An arginine is an awkward thing to bind: its tip is charged and wants polar partners, while its stem is a short stretch of hydrocarbon. The site in question, a mostly helical surface on RNA polymerase subunit sigma-70 from Serinicoccus, mixes several arginines with leucines, isoleucines and other nonpolar residues. Our binder, a nanobody, has to accommodate both kinds of chemistry. Every structure and binding outcome here comes from computation, not experiment.

The target sequence: MARAARPVDEDFARFVGAHQHTLQRAAYLLCGDRELARDLTQEALTRTAQRWHRVRDGLPLAYARRILYTVNVDRWRRTGPEVLTDTPPERASSGDDAWATSLAIRDALQQLPPRVRAVVVLRYVEDLDVATTAQTLGISDGTVKSQTSDGIRRLRELLTEVRTDA

The starting nanobody: QVQLVESGGGVVQAGGSLRLSCAASGSNPLIITMAWYRQAPGNVRRLVAAIKASNGSTNYEDSVRGRFTISRDNAENTVSLQMNSLKPEDTAIYYCNVSSINLRRGKQYNSWGQGTQVTVSS

This is the structural model for those sequences.
Amino acid sequence: MARAARPVDEDFARFVGAHQHTLQRAAYLLCGDRELARDLTQEALTRTAQRWHRVRDGLPLAYARRILYTVNVDRWRRTGPEVLTDTPPERASSGDDAWATSLAIRDALQQLPPRVRAVVVLRYVEDLDVATTAQTLGISDGTVKSQTSDGIRRLRELLTEVRTDA
Amino acid sequence: QVQLVESGGGVVQAGGSLRLSCAASGSNPLIITMAWYRQAPGNVRRLVAAIKASNGSTNYEDSVRGRFTISRDNAENTVSLQMNSLKPEDTAIYYCNVSSINLRRGKQYNSWGQGTQVTVSS
């Protein structure tokens, strides 16, 4: 007999504690907006929670990733590029070198087509192999390889003007 | 973040040649620029030659142009400096320098090798 309500699942809470920040960083690199990244991460975790007993003994991180990356790609298809508002973060850290460096990388990633960006983030930020990346995005291994090459080439071109003497 | 291993320094007679090599390694680095610097006693470290990963373009200090050649092996992330027609004023500690991006950390890095001594006797 199923219960009408479930107690807080310690196993799910542990999963969130282990992976929330990693998912949030990936979301930030995908969308370029700190607040939107939090919303995307929360959506992925909420959907994972709803299916927790079904996914917990398989690959729950892969499930959460698929939601995260799919929701972000679908945003681009419907609304086009999300441009940051004219209200940038006002509270840069003192020194600014870390923020400037992070903003340059974020901005370069935002210039990639959304699917190319997703592939690059999965391959180089999440450190997934080609096959796992393909499965996560629902595309072929060959497409992952070609979009990885294209993304890295574009990033090198975009970041060549970055000053690194600091 | 990026680990650099240099080799190829030593003592050579004026007019001779040496080849310096530097291999860059690390977790998923995106190399932007590789370079060689040198520091003679009592002086600041100065650029000798640089090469961009994006298109292979090079830049040389005027005093080494035509004598030194920087090259890069993309497959191994190795940069080399072929030094010909060496002069006593080329005597210095030579340092490998790599500018790179770590996408996982969201940061740019400027990494230096340990330095290798080149001594040119007259």

Residues are numbered sequentially along each chain, not by an antibody scheme. At the start, the nanobody's CDR1 loop lies across the target's Tyr124, Ile152, Arg156 and Leu159, while CDR2 meets Arg156 and Thr160. CDR3 reaches, among others, the target's Arg25, Ile105, Tyr124 and Val125. Each candidate is made from the current lead, the best design so far, and its mutations are kept only if it ranks higher.

The first candidate is Ile31Thr, in CDR1, and the predicted verdict is detrimental. The binder's Ile31 only grazes target Arg156, yet with the smaller, more polar threonine no reliable pose emerges. So faint a contact does not explain the loss.

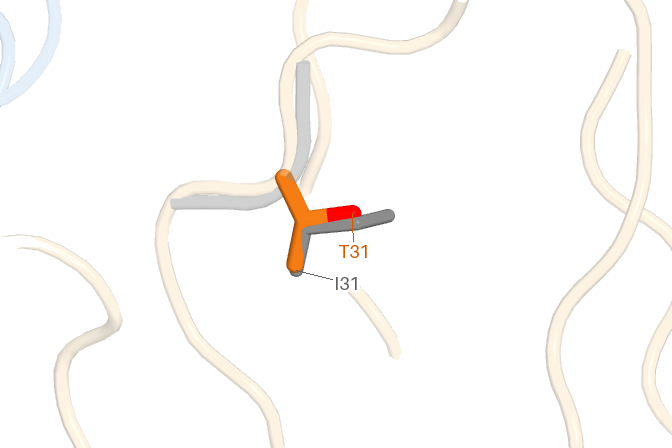
Ile31Thr, with no target residue near enough to draw; in the close-ups, old side chains are gray, new ones orange and target residues blue. Here and below, any dashes link polar atoms that lie close in one sampled model; some don't hold up in repeat predictions, and the text doesn't count them.

Ile31Leu/Arg104Tyr/Arg105Tyr is probably a far worse binder. In CDR3, Arg104 rests against target Val125 and makes a backbone hydrogen bond with target Arg25, which the binder's Arg105 brushes. The variant has no dependable pose. Two rigid rings may fit poorly where flexible arginines lie, but position 31 changes too, so the blame cannot be assigned.

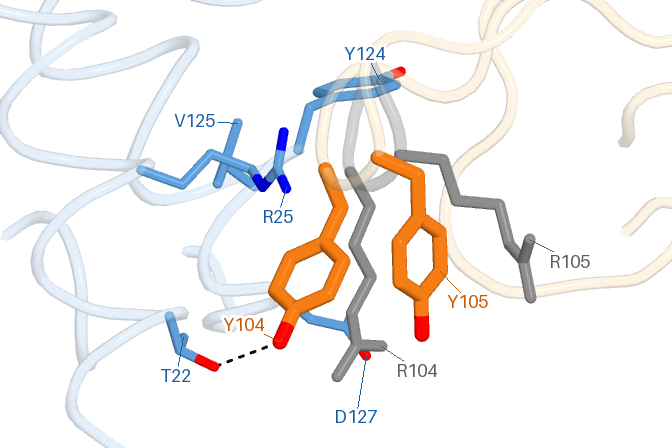
Arg104Tyr and Arg105Tyr, with target Arg25, Tyr124, Val125 and Asp127.

Gly106Glu, in CDR3, brings a predicted gain in affinity. Glycine, with no side chain, only skims the target's Thr101, Ser102 and Ile105. Glutamate reaches that serine, sits against it and forms a hydrogen bond. Its negative charge plausibly also suits the nearby target Arg25 and Arg106. This becomes the current lead.

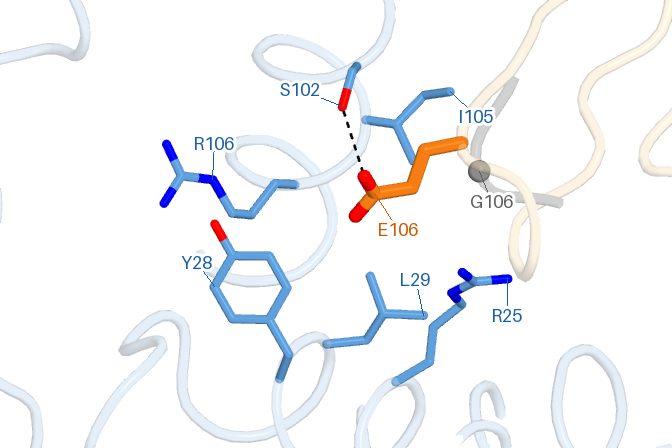
Gly106Glu, with target Arg25, Ser102, Ile105 and Arg106.

With Pro29Ser/Ala53Leu, the modelled grip tightens. In CDR1, serine stays as peripheral to target Tyr124 as proline was. In CDR2, leucine takes alanine's place against target Arg156, offering more nonpolar surface to its stem. The binder's Asn28 also gains a hydrogen bond to the Tyr124 backbone, and framework Arg72 no longer sits near the like-charged Arg156. Either mutation could be responsible, and both carry forward.

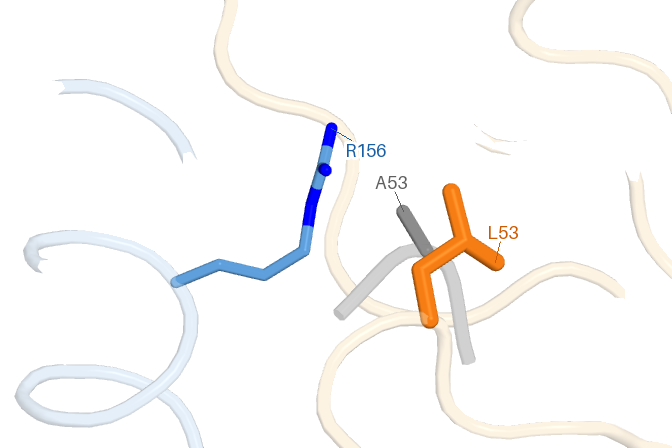
Ala53Leu beside target Arg156.

The computed binding call for Ser29Gln/Ile31Val is essentially no change. Position 29 still hardly meets target Tyr124. In the current lead, Ile31 makes a backbone hydrogen bond with target Arg156, and valine keeps it while remaining branched and nonpolar. The lead stays as it is.

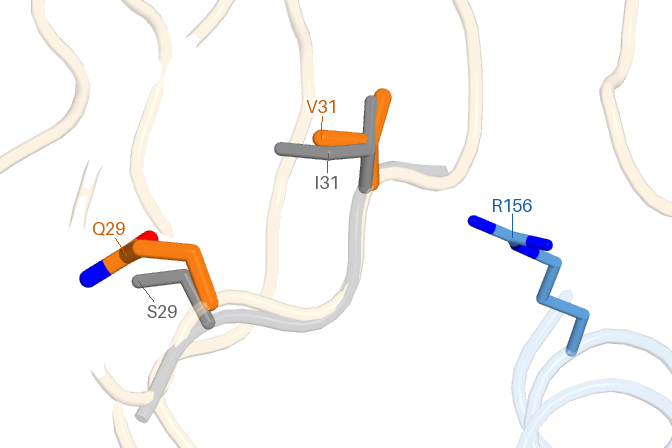
Ser29Gln and Ile31Val, with target Arg156.

For Ser27Asn, in CDR1, the predicted verdict is inconsequential. Asparagine makes fuller contact than serine with Asp127, in a target loop, but the binder's Arg72 is again close to target Arg156. The two effects may cancel, or both may be minor. The mutation is not kept.

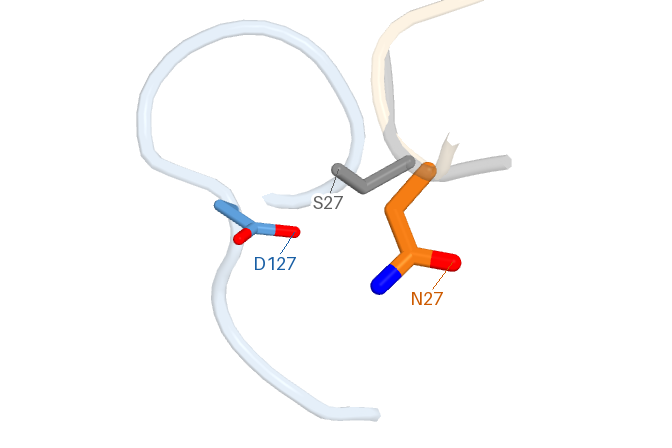
Ser27Asn beside target Asp127.

Ile32Tyr, also in CDR1, is probably a much weaker binder. Isoleucine nestles against the target's Arg156 and Thr160, whereas tyrosine gives up both and only grazes Arg163. A new contact between the binder's Ser54 and target Glu157 does not make up for it. The ring is likely too bulky for the space along this helix.

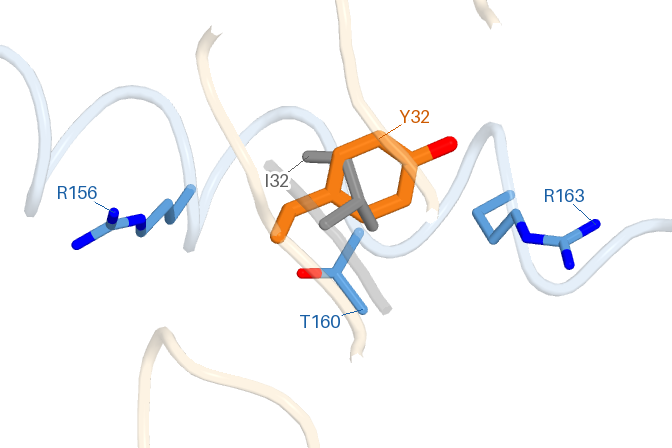
Ile32Tyr, with target Arg156, Thr160 and Arg163.

Arg105Asp/Gln108Leu/Asn110Asp gives a large loss of predicted affinity. These CDR3 positions have little or no steady contact in the lead. Afterwards, the binder's Asp105 brushes target Arg25, Leu108 stays marginal, and Asp110 gains a salt bridge with target Arg163. Meanwhile the binder's Ile32 loses target Thr160. The contacts hardly account for so large a drop, but they show that a new salt bridge does not guarantee a better design.

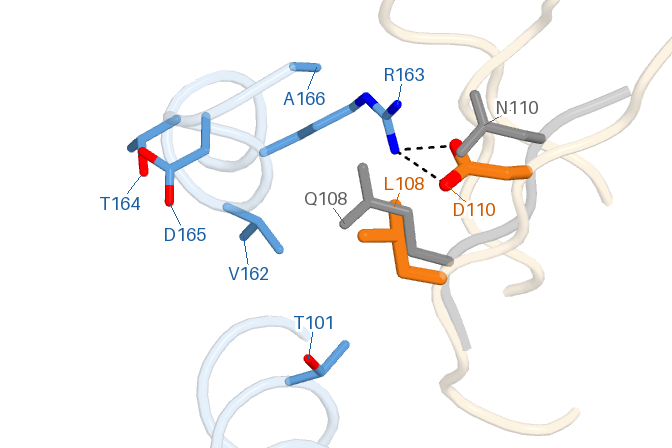
Gln108Leu and Asn110Asp, with target Thr101, Val162 and Arg163.

With Glu106Arg/Gln108Leu, the modelled grip loosens sharply. In the current lead, the binder's Glu106 hydrogen-bonds to target Ser102 and forms a salt bridge with target Arg106, while Gln108 is at the fringe. The variant finds no reliable pose. Placing a positive charge beside a target arginine is the natural suspect, though Gln108Leu appears in the previous losing candidate too.

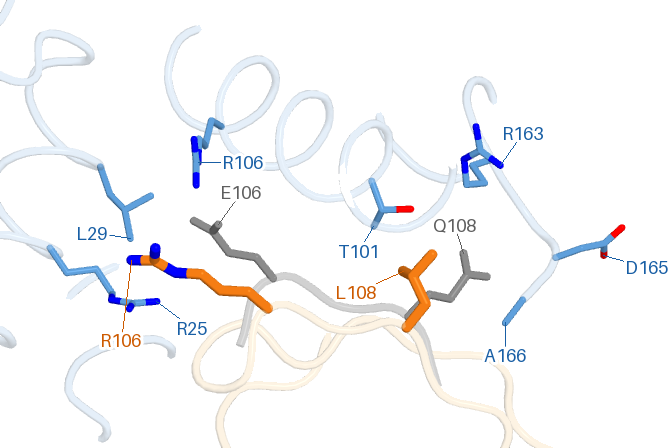
Glu106Arg and Gln108Leu laid onto the earlier design's pose, with target Arg25, Thr101, Arg106 and Arg163.

The computed call for Ile31Gln/Ser54Asp is a loss. Glutamine preserves the backbone hydrogen bond with target Arg156. In CDR2, aspartate stays against Arg156 and turns serine's simple contact with target Thr160 into a hydrogen bond. Nothing in that explains the decline, although a polar residue at 31 echoes Ile31Thr.

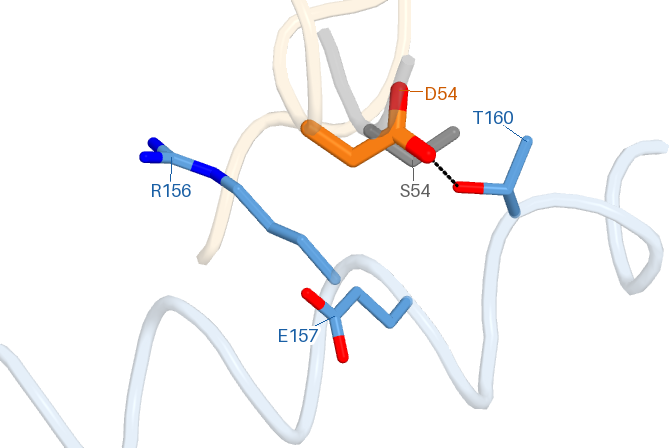
Ser54Asp, with target Arg156, Glu157 and Thr160.

For Leu30Val/Ile31Thr/Arg104Ser, the predicted verdict is strongly detrimental. The binder's Leu30 lies against the target's Ile152, Leu155 and Arg156; the shorter valine keeps only Ile152 and picks up Tyr124. Thr31 retains the backbone bond, but Ser104 scarcely reaches target Val125. The pose shifts, and the binder's Asn28 and Glu106 lose their hydrogen bonds to target Tyr124 and Ser102. Shrinking side chains in both loops probably unseats the nanobody.

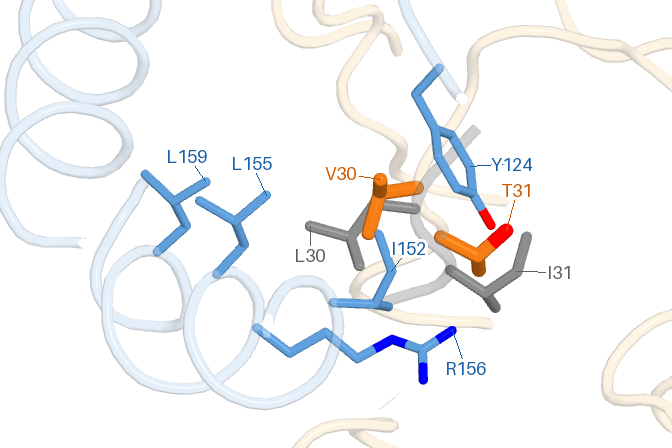
Leu30Val and Ile31Thr, with target Tyr124, Ile152, Leu155 and Arg156.

Ile31Gly/Lys107Thr is probably a worse binder. Glycine keeps the backbone bond with target Arg156, and CDR3 position 107 still just skims the target's Thr101 and Ile105. The damage seems indirect: the binder's Asn28 loses its bond to target Tyr124, and Glu106 touches target Ile105 but gives up its salt bridge with target Arg106. A more flexible CDR1 may contribute, as may the change next door to Glu106.

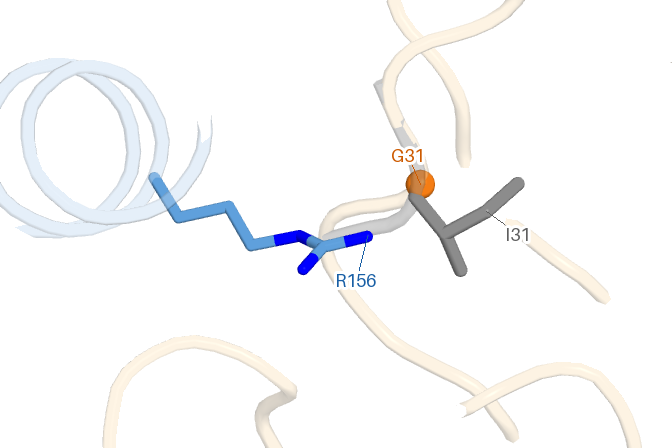
Ile31Gly beside target Arg156.

Asn28Ser/Gln108Gly/Asn110Gly lowers predicted affinity. The binder's Ser28 keeps the bond to the target's Tyr124 backbone and adds one to Asp127. Gly108 makes a backbone-to-backbone bond with target Ala100, and position 110 still has no steady partner. However, the binder's Glu106 gains contact with target Arg25 while losing its bond to target Ser102. Two extra glycines may leave CDR3 too floppy.

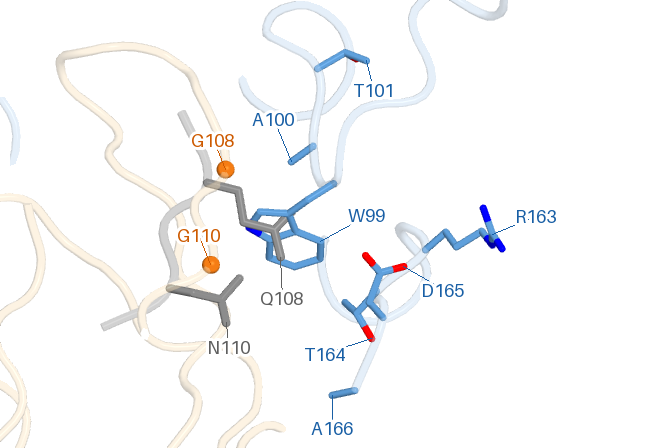
Gln108Gly and Asn110Gly, with target Ala100, Thr101 and Arg163.

With Lys52Arg, in CDR2, the modelled grip loosens. Both side chains are positive and both lean on target Thr160. Yet the binder's Ile32 now loses that threonine, and Glu106 lies less closely against target Arg106. Arginine's broader tip may crowd its neighbors, so even a conservative swap can carry a cost.

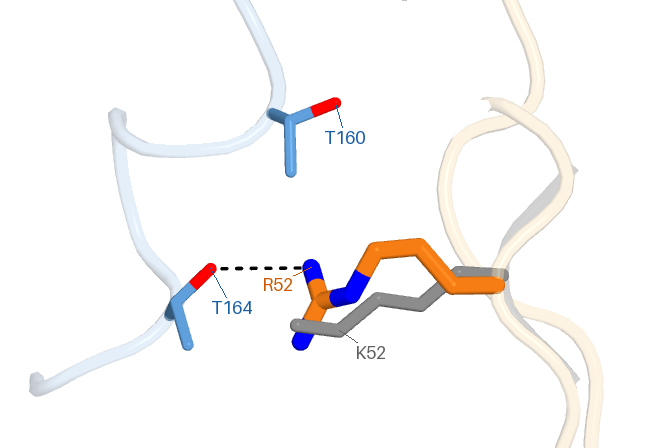
Lys52Arg, with target Thr160 and Thr164.

The computed call for Ser99Leu/Leu103Pro/Glu106His is a heavy loss, and no trustworthy pose remains. The binder's Ser99 has no steady contact in the lead, but its Leu103 rests on target Tyr124 and its Glu106 engages the target's Ser102 and Arg106. Proline constrains the CDR3 backbone and histidine removes the negative charge. Either could be costly, and this candidate cannot separate them.

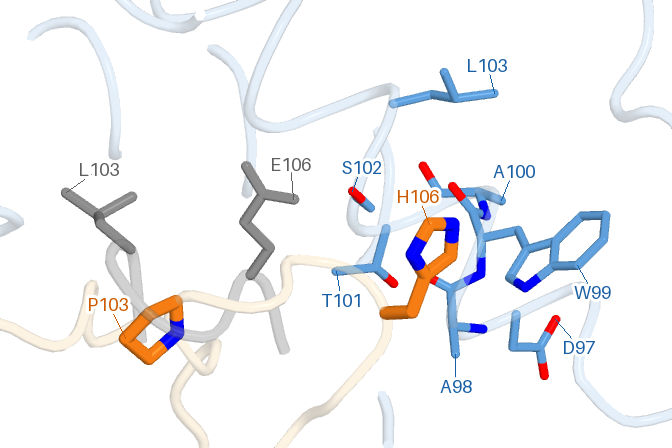
Leu103Pro and Glu106His laid onto the earlier design's pose, with target Trp99, Ala100, Thr101 and Ser102.

For Ile32Leu/Asn102Ser/Lys107Arg, the predicted verdict is beneficial. Leucine keeps target Arg156 and trades Thr160 for the more hydrophobic Leu159. The binder's positions 102 and 107 remain in only light contact near target Ile105, and Asn28 loses its bond to the target's Tyr124 backbone. Leucine against leucine is an appealing explanation, though no candidate tests it alone. All three mutations join the current lead.

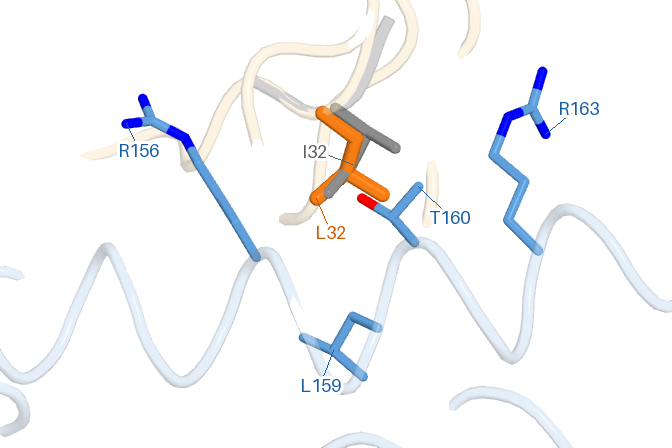
Ile32Leu, with target Arg156, Leu159, Thr160 and Arg163.

Ile101Trp, in CDR3, is probably a far worse binder. Isoleucine sits against target Ile105, and tryptophan adds the target's Thr101, Ala104 and Leu159. But the pose shifts: although the binder's Leu103 gains target Ile105, Lys52 loses target Thr160 and Glu106 no longer lies against target Ser102. The large ring seems to act as a wedge, making its own contacts at the expense of others.

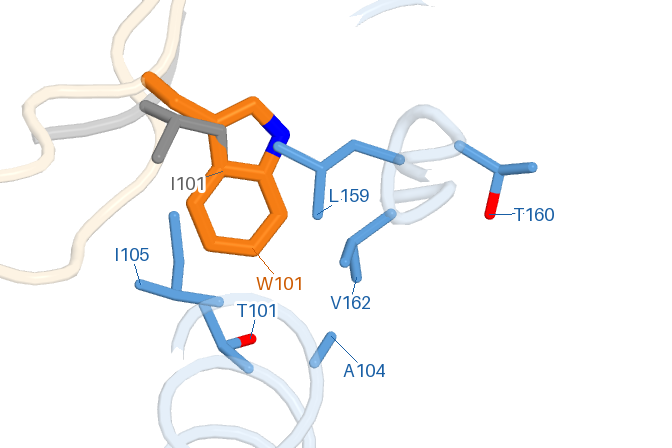
Ile101Trp, with target Thr101, Ala104, Ile105 and Leu159.

The best design overall carries Pro29Ser/Ile32Leu/Ala53Leu/Asn102Ser/Gly106Glu/Lys107Arg. It has a confidently modelled interface and is predicted to bind far better than the starting nanobody.

The final sequence: QVQLVESGGGVVQAGGSLRLSCAASGSNSLILTMAWYRQAPGNVRRLVAAIKLSNGSTNYEDSVRGRFTISRDNAENTVSLQMNSLKPEDTAIYYCNVSSISLRRERQYNSWGQGTQVTVSS

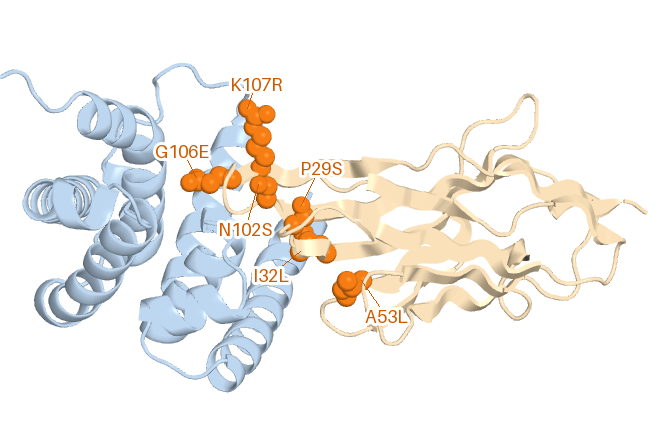
The whole final complex, with the target in pale blue, the binder in pale orange and the side chains that differ from the start as orange spheres.

On this target, the predictions favor medium-sized aliphatic side chains across the helical surface. The binder's Leu30 covers target Ile152, Leu155 and Arg156, and its Leu32 covers Arg156 and Leu159. In CDR3, Ile101 meets target Ile105, and Leu103 meets target Tyr124 and Leu155. Target Arg156 is a hub, also receiving the binder's Leu53 and Ser54, a backbone hydrogen bond from position 31 and a salt bridge from framework Glu76, even with Arg72 close by. Position 31 does best with isoleucine or valine, perhaps because they support the loop's shape.

The clearest polar preference is glutamate at binder position 106, which in the final model forms salt bridges with the target's Arg25 and Arg106 and a hydrogen bond with its Ser102. Around the edges, the favored design keeps Asn28 by target Arg123 and Tyr124, Lys52 on target Thr160, and Arg104 by target Arg25 and Val125. Positions 27 and 29 look tolerant.

The predictions argue against large aromatics at 32 and 101, threonine at 31 and arginine at 52. Less directly, since the mutations came in groups, they discourage shortening the side chains at 30 and 104 or removing the acid at 106. Above all, they favor side chains that fit the existing pose over those that add a contact while disturbing their neighbors.